Target, an SMI1/KNR4 family protein from Lachnospiraceae: MSIEWKYKIDLVDGAIANVSNKYGVKIPEDLVKLLEKANGATPSKTKFMVKVDEKLLGAILSFNPEEREADSFDTAMMMNFDKNILPFGIDPFGNYICYNVNSGHIVFFDHEENATIDIAENLKDFINMLYE

Starting binder, a nanobody: EVQLVESGGGLVQAGGFLRLSCELRGSTIGRYALAWFRQAPGKEREFVAGMVLVTYYAEFVKGRFTISRDNAKSTVYLQMSSLKPEDTAIYFCARSRGFKLSSSEESYYYWGRGTQVTVSS

Here is the predicted structure of the unmutated complex.
Amino acid sequence: MSIEWKYKIDLVDGAIANVSNKYGVKIPEDLVKLLEKANGATPSKTKFMVKVDEKLLGAILSFNPEEREADSFDTAMMMNFDKNILPFGIDPFGNYICYNVNSGHIVFFDHEENATIDIAENLKDFINMLYE
Amino acid sequence: EVQLVESGGGLVQAGGFLRLSCELRGSTIGRYALAWFRQAPGKEREFVAGMVLVTYYAEFVKGRFTISRDNAKSTVYLQMSSLKPEDTAIYFCARSRGFKLSSSEESYYYWGRGTQVTVSS
Repeated sequence: MSIEWKYKIDLVDGAIANVSNKYGVKIPEDLVKLLEKANGATPSKTKFMVKVDEKLLGAILSFNPEEREADSFDTAMMMNFDKNILPFGIDPFGNYICYNVNSGHIVFFDHEENATIDIAENLKDFINMLYE
Repeated sequence: EVQLVESGGGLVQAGGFLRLSCELRGSTIGRYALAWFRQAPGKEREFVAGMVLVTYYAEFVKGRFTISRDNAKSTVYLQMSSLKPEDTAIYFCARSRGFKLSSSEESYYYWGRGTQVTVSS
């Protein structure tokens, strides 16, 4: 059973370049490919385990400028993440799922603890661990 | 063009029940946090209940109210039971911009006109 992405908001032309210039970051190529099919979208499988804790992926952030119909990368970047941490997903509680561009790992950012927890070794493994 | 239309309010005796409905026209509901707020005369608007993947209730309604939704009808519901005179208010439904569930009204961009609930003693 492959994951389905509902309610995608098409990336506007130049959205990735705009984000890269605005924040001085490079968006990893595998993340760009995910955004091409899932920008702003909700997954058909939302749950994943971090050790014994069940966590949620509610939606992929929208990387479009001035986004008004989804949670956005621009809003998430207000959290002052470390330079190497790119948020790309959100849960219902305001926590973020992030890409560590140095390690390639996917990490969970707990906004209450202001701390990251390792989830997966890469984006593909993260997507494959999602369940209903 | 997003429009939220509440219905189901009315006069009910204490201990009674009501089911409020809110139809969202011009919008899907599956990707948004949806909430009910209420405003009693002379008081500020306050959060009642909200949902997206999870549900959250204000403490003063816990165990008495249930929020639910029907994605195919683009409709959110508030089932109210064990009603008290203190529940008398105009009830508003609201849709957020995204997936984050919040008790703050500032997180909700679209609002209905409200439906009156009056609970007599």

The site spans target strand residues, including L56, G58, A59 and D91, and loop residues, including Y7, R68 to D71, P92 and F93. Numbering is sequential along each chain, not an antibody scheme. All structures and binding effects are computed, not measured. Each variant mutates the template, the best binder so far, and is compared with it.

## Variant 1

Is the R97Q variant predicted to bind more tightly than the template?

Result: No, predicted binding is essentially unchanged. In CDR3, R97 lies against target R68, positive beside positive. Glutamine removes that pairing, keeps the packing and the backbone hydrogen bond to target A70, and adds a bond to R68's backbone. The charge therefore seems neither essential nor very costly.

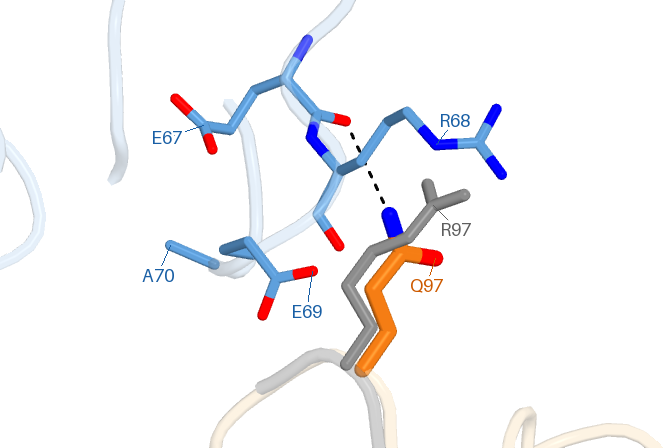
R97Q near target R68 and A70, with the old side chain gray, the new orange and the target blue. These views use one predicted model apiece and draw its polar contacts as dashes; the discussion ignores those that don't recur across predictions.

## Variant 2

Does L53F bring about stronger predicted binding?

Result: No, predicted binding weakens. L53 in CDR2 nestles against target T46, L56 and P92, whereas the phenylalanine variant cannot be placed reliably. A rigid ring may fit this patch less well than leucine.

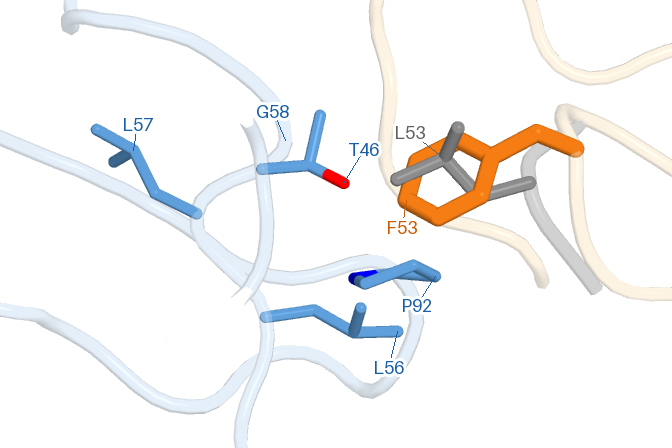
L53F beside target T46, L56 and P92.

## Variant 3

If the binder carried L53Y and R95K, would predicted binding get stronger?

Result: No, it is expected to weaken sharply, and the docking becomes uncertain. Position 53 again receives a ring, while R95 in CDR3, which forms a salt bridge with target E69, becomes a shorter cation. Either mutation could be responsible.

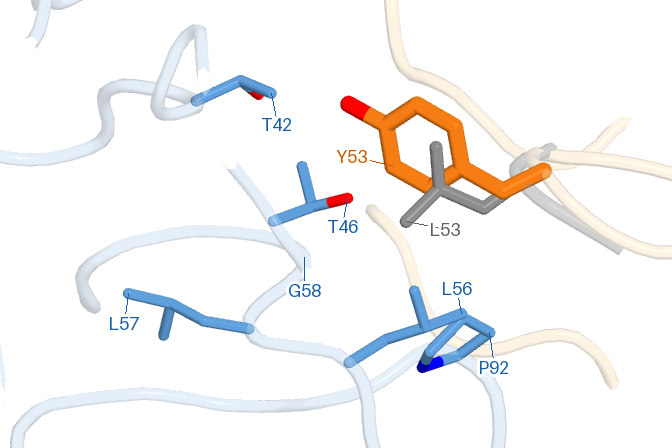
L53Y beside target T46, L56 and P92.

## Variant 4

What is the predicted consequence of R97V for target engagement?

Result: Probably much weaker engagement, with no dependable binding geometry. Since glutamine is tolerated, lost charge is an unlikely cause. Short, β-branched valine may fail to reach target R68 or may distort the backbone that bonds to A70.

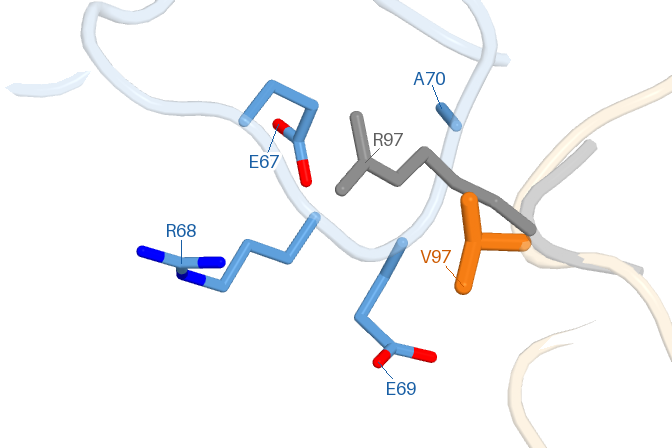
R97V overlaid on the template's pose, near target R68 and A70.

## Variant 5

Only variants that improve predicted binding are worth making. Does F99K with L101F qualify?

Result: It doesn't; predicted binding drops steeply and the placement is unreliable. In CDR3, F99 covers target T42, G58, A59 and P92, and L101 makes a backbone hydrogen bond with P92. Lysine may suit this largely nonpolar surface poorly, but L101F could also contribute.

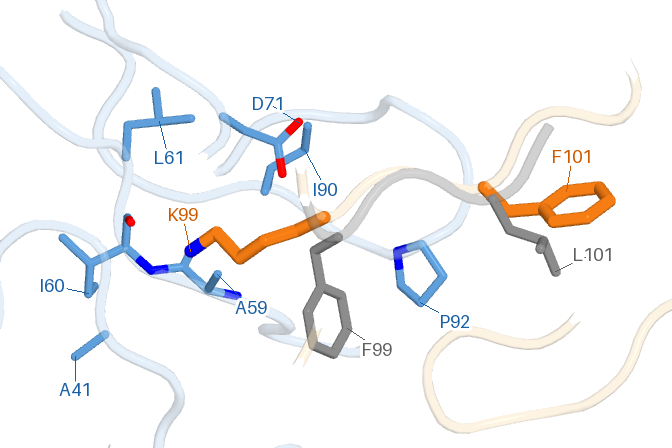
F99K and L101F overlaid on the template's pose, near target A59, D71 and P92.

## Variant 6

Where does V52D with R95N stand relative to the template?

Result: Far behind in predicted binding, without a trustworthy pose. V52 in CDR2 rests against target P92, an unpromising partner for a carboxylate, and neutral asparagine cannot replace R95's salt bridge to target E69. The two effects cannot be separated.

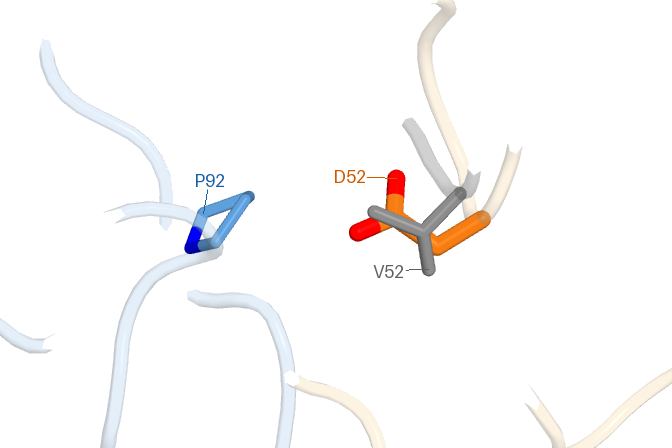
V52D beside target P92.

## Variant 7

Is the variant with G30A and Y32F predicted to bind more tightly?

Result: Yes, it is, and it becomes the template. In CDR1, G30 only grazes target Y7, while alanine's methyl group sits against it. Y32 hydrogen-bonds to target E69 and its backbone; phenylalanine offers packing instead, and binder Y110 also loses its bond to E69. Added nonpolar contact may outweigh the lost bonds, though neither mutation is tested alone.

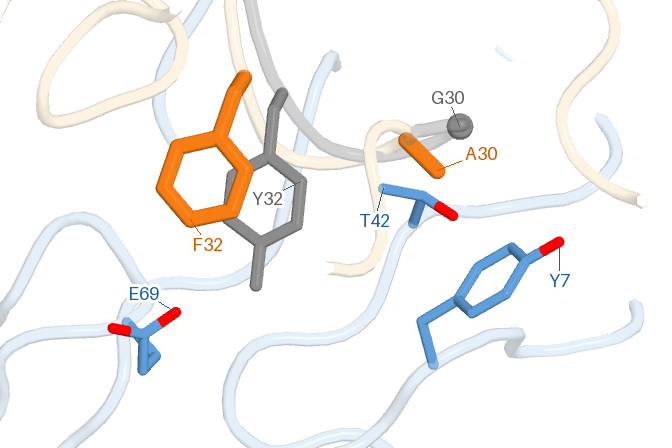
G30A and Y32F with target Y7, T42 and E69.

## Variant 8

Do R31Y and F99Y bring about stronger predicted binding?

Result: No, predicted binding weakens greatly, and no clear pose emerges. R31 in CDR1 hydrogen-bonds to the backbones of target Y7 and E69 and leans on I9 and A70. Tyrosine is unlikely to reproduce that network, and at position 99 it brings a hydroxyl toward target G58, A59 and P92. Either could hurt.

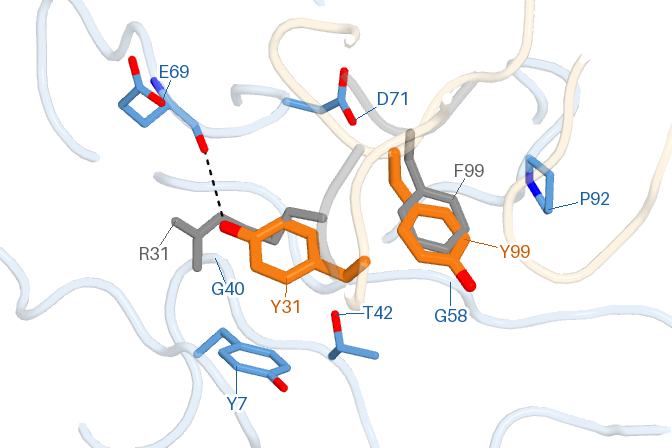
R31Y and F99Y among target Y7, G58, E69 and P92.

## Variant 9

If the binder carried R95H, would predicted binding get stronger?

Result: No, it is expected to fall sharply, leaving the binder's position in doubt. Histidine is shorter than arginine and mostly neutral, so it probably cannot keep the salt bridge to target E69. This single mutation shows that position 95 matters in its own right.

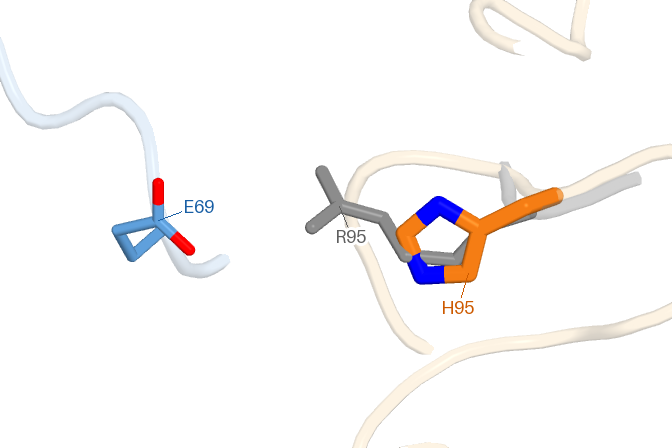
R95H beside target E69.

## Variant 10

What is the predicted consequence of R31S with F99I for target engagement?

Result: Probably much weaker engagement, with uncertain docking. Serine lacks R31's reach to the target backbone, and isoleucine lacks the flat face that F99 presents to target G58, A59 and P92. Each one's share is unknown.

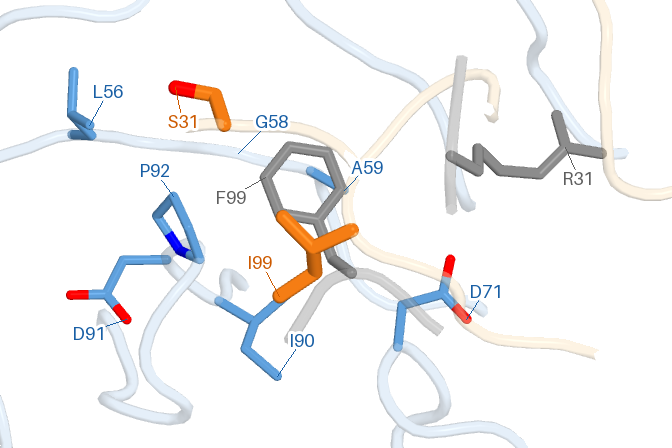
R31S and F99I, with target G58, A59 and P92.

## Variant 11

Does V52T qualify as an improvement in predicted binding?

Result: It qualifies; predicted binding rises substantially, and V52T joins the template. Threonine keeps valine's shape but swaps a methyl for a hydroxyl, and now only brushes target P92. Elsewhere, binder framework residue N71 meets target Y7, and F99 loses contact with target A59. These shifts do not explain so large a gain.

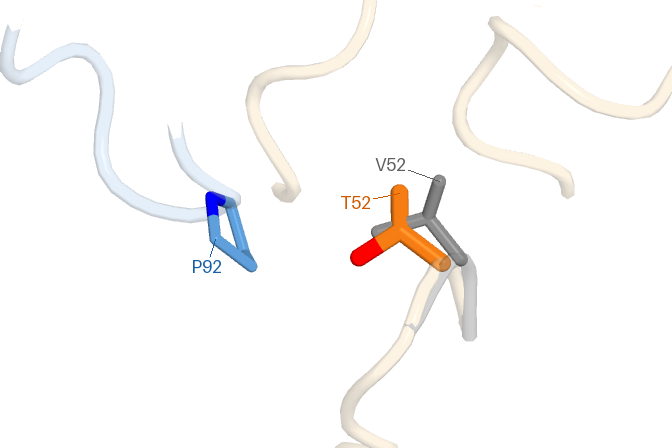
V52T beside target P92.

## Variant 12

Where does V54Y with F99Y stand relative to the template?

Result: Far behind in predicted binding, with no settled pose. V54 in CDR2 touches target P92 and F93, while F99 now covers target G58, D91 and P92. Both side chains grow and gain a hydroxyl, so either might crowd the surface around P92.

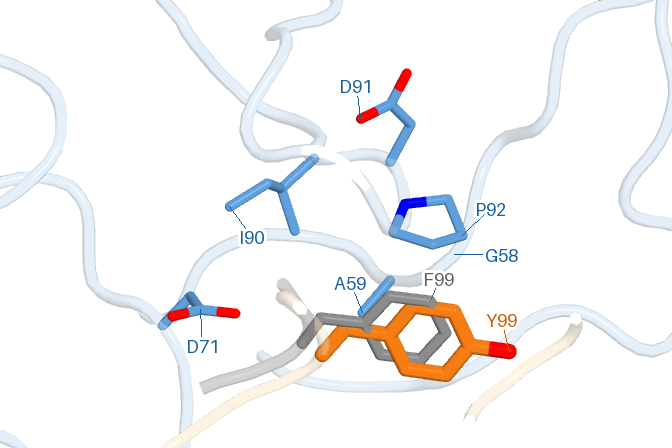
F99Y near target G58, D91 and P92.

## Variant 13

Is the R31F variant predicted to bind more tightly?

Result: No, predicted binding is much weaker, and the variant cannot be docked convincingly. R31 now hydrogen-bonds to the backbones of target Y7, G40 and E69, which a phenyl ring cannot do. Losing arginine's reach and donor groups could also account for the R31Y and R31S variants.

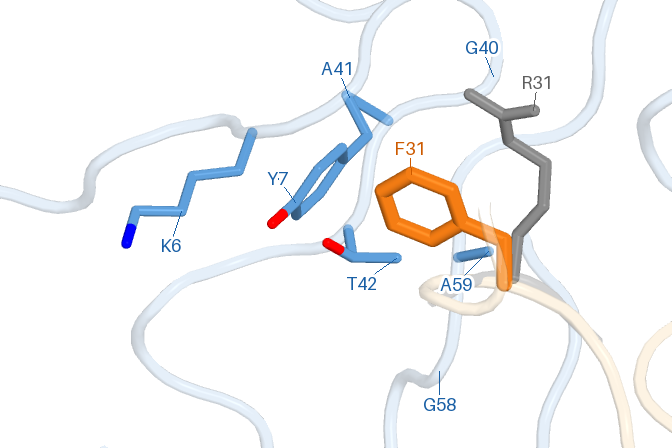
R31F overlaid on the template's pose, near target Y7 and G40.

## Variant 14

Does T28I bring about stronger predicted binding?

Result: Yes, stronger binding is predicted, and T28I enters the template. Both side chains at this CDR1 position touch target Y7, but larger, nonpolar isoleucine plausibly complements the ring better. Elsewhere, binder Y110 regains its bond to target E69, N71 leaves Y7, and R97 again approaches the like charge of target R68.

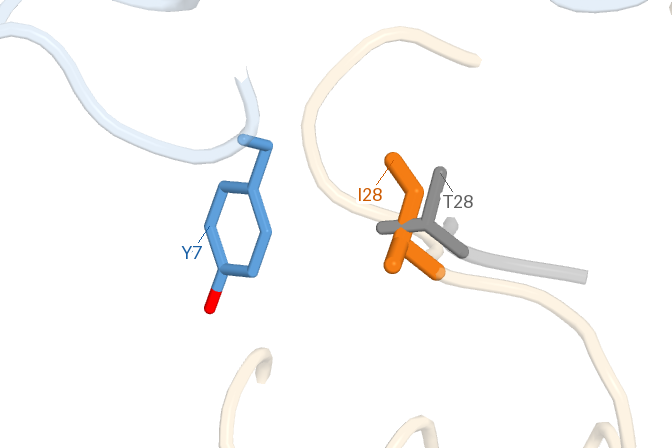
T28I beside target Y7.

## Variant 15

If the binder carried F32H, would predicted binding get stronger?

Result: No, it is expected to weaken markedly. Histidine still lies against target E69, as phenylalanine does. Binder R97 gains a backbone bond to target A70, while K100 loses contact with target F93. The smaller, more polar ring may pack less well, but the contacts do not explain the size of the loss.

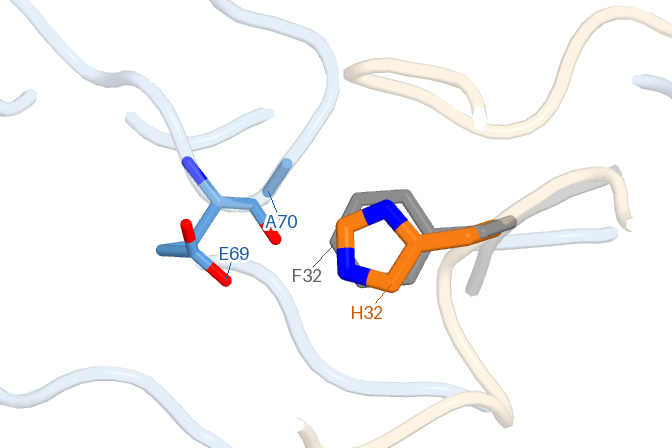
F32H beside target E69 and A70.

## What the target wants

The best design carries T28I, G30A, Y32F and V52T, and is predicted to bind far better than the starting nanobody, with a confidently modelled interface.

Final sequence: EVQLVESGGGLVQAGGFLRLSCELRGSIIARFALAWFRQAPGKEREFVAGMTLVTYYAEFVKGRFTISRDNAKSTVYLQMSSLKPEDTAIYFCARSRGFKLSSSEESYYYWGRGTQVTVSS

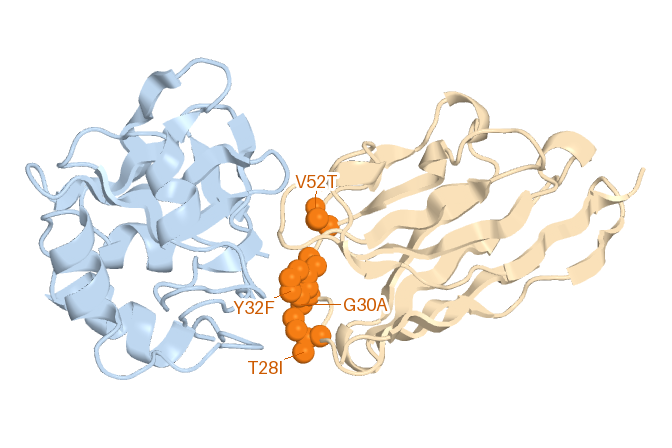
The final complex, with the target pale blue, the binder pale orange and the mutated side chains as orange spheres.

The predictions favor arginine at binder position 31, to reach the target's backbone, and at 95, to pair with target E69. They favor nonpolar contact with target Y7, from I28 and possibly A30, and phenylalanine over histidine at 32. Near target P92, they favor threonine at 52, for unclear reasons, and leucine at 53. V54, F99 and L101 also line this region and seem best kept, although they are changed only in pairs. Position 97 accepts arginine or glutamine.

The predictions argue against aromatic rings at 31 and 53, valine at 97, and replacing R95.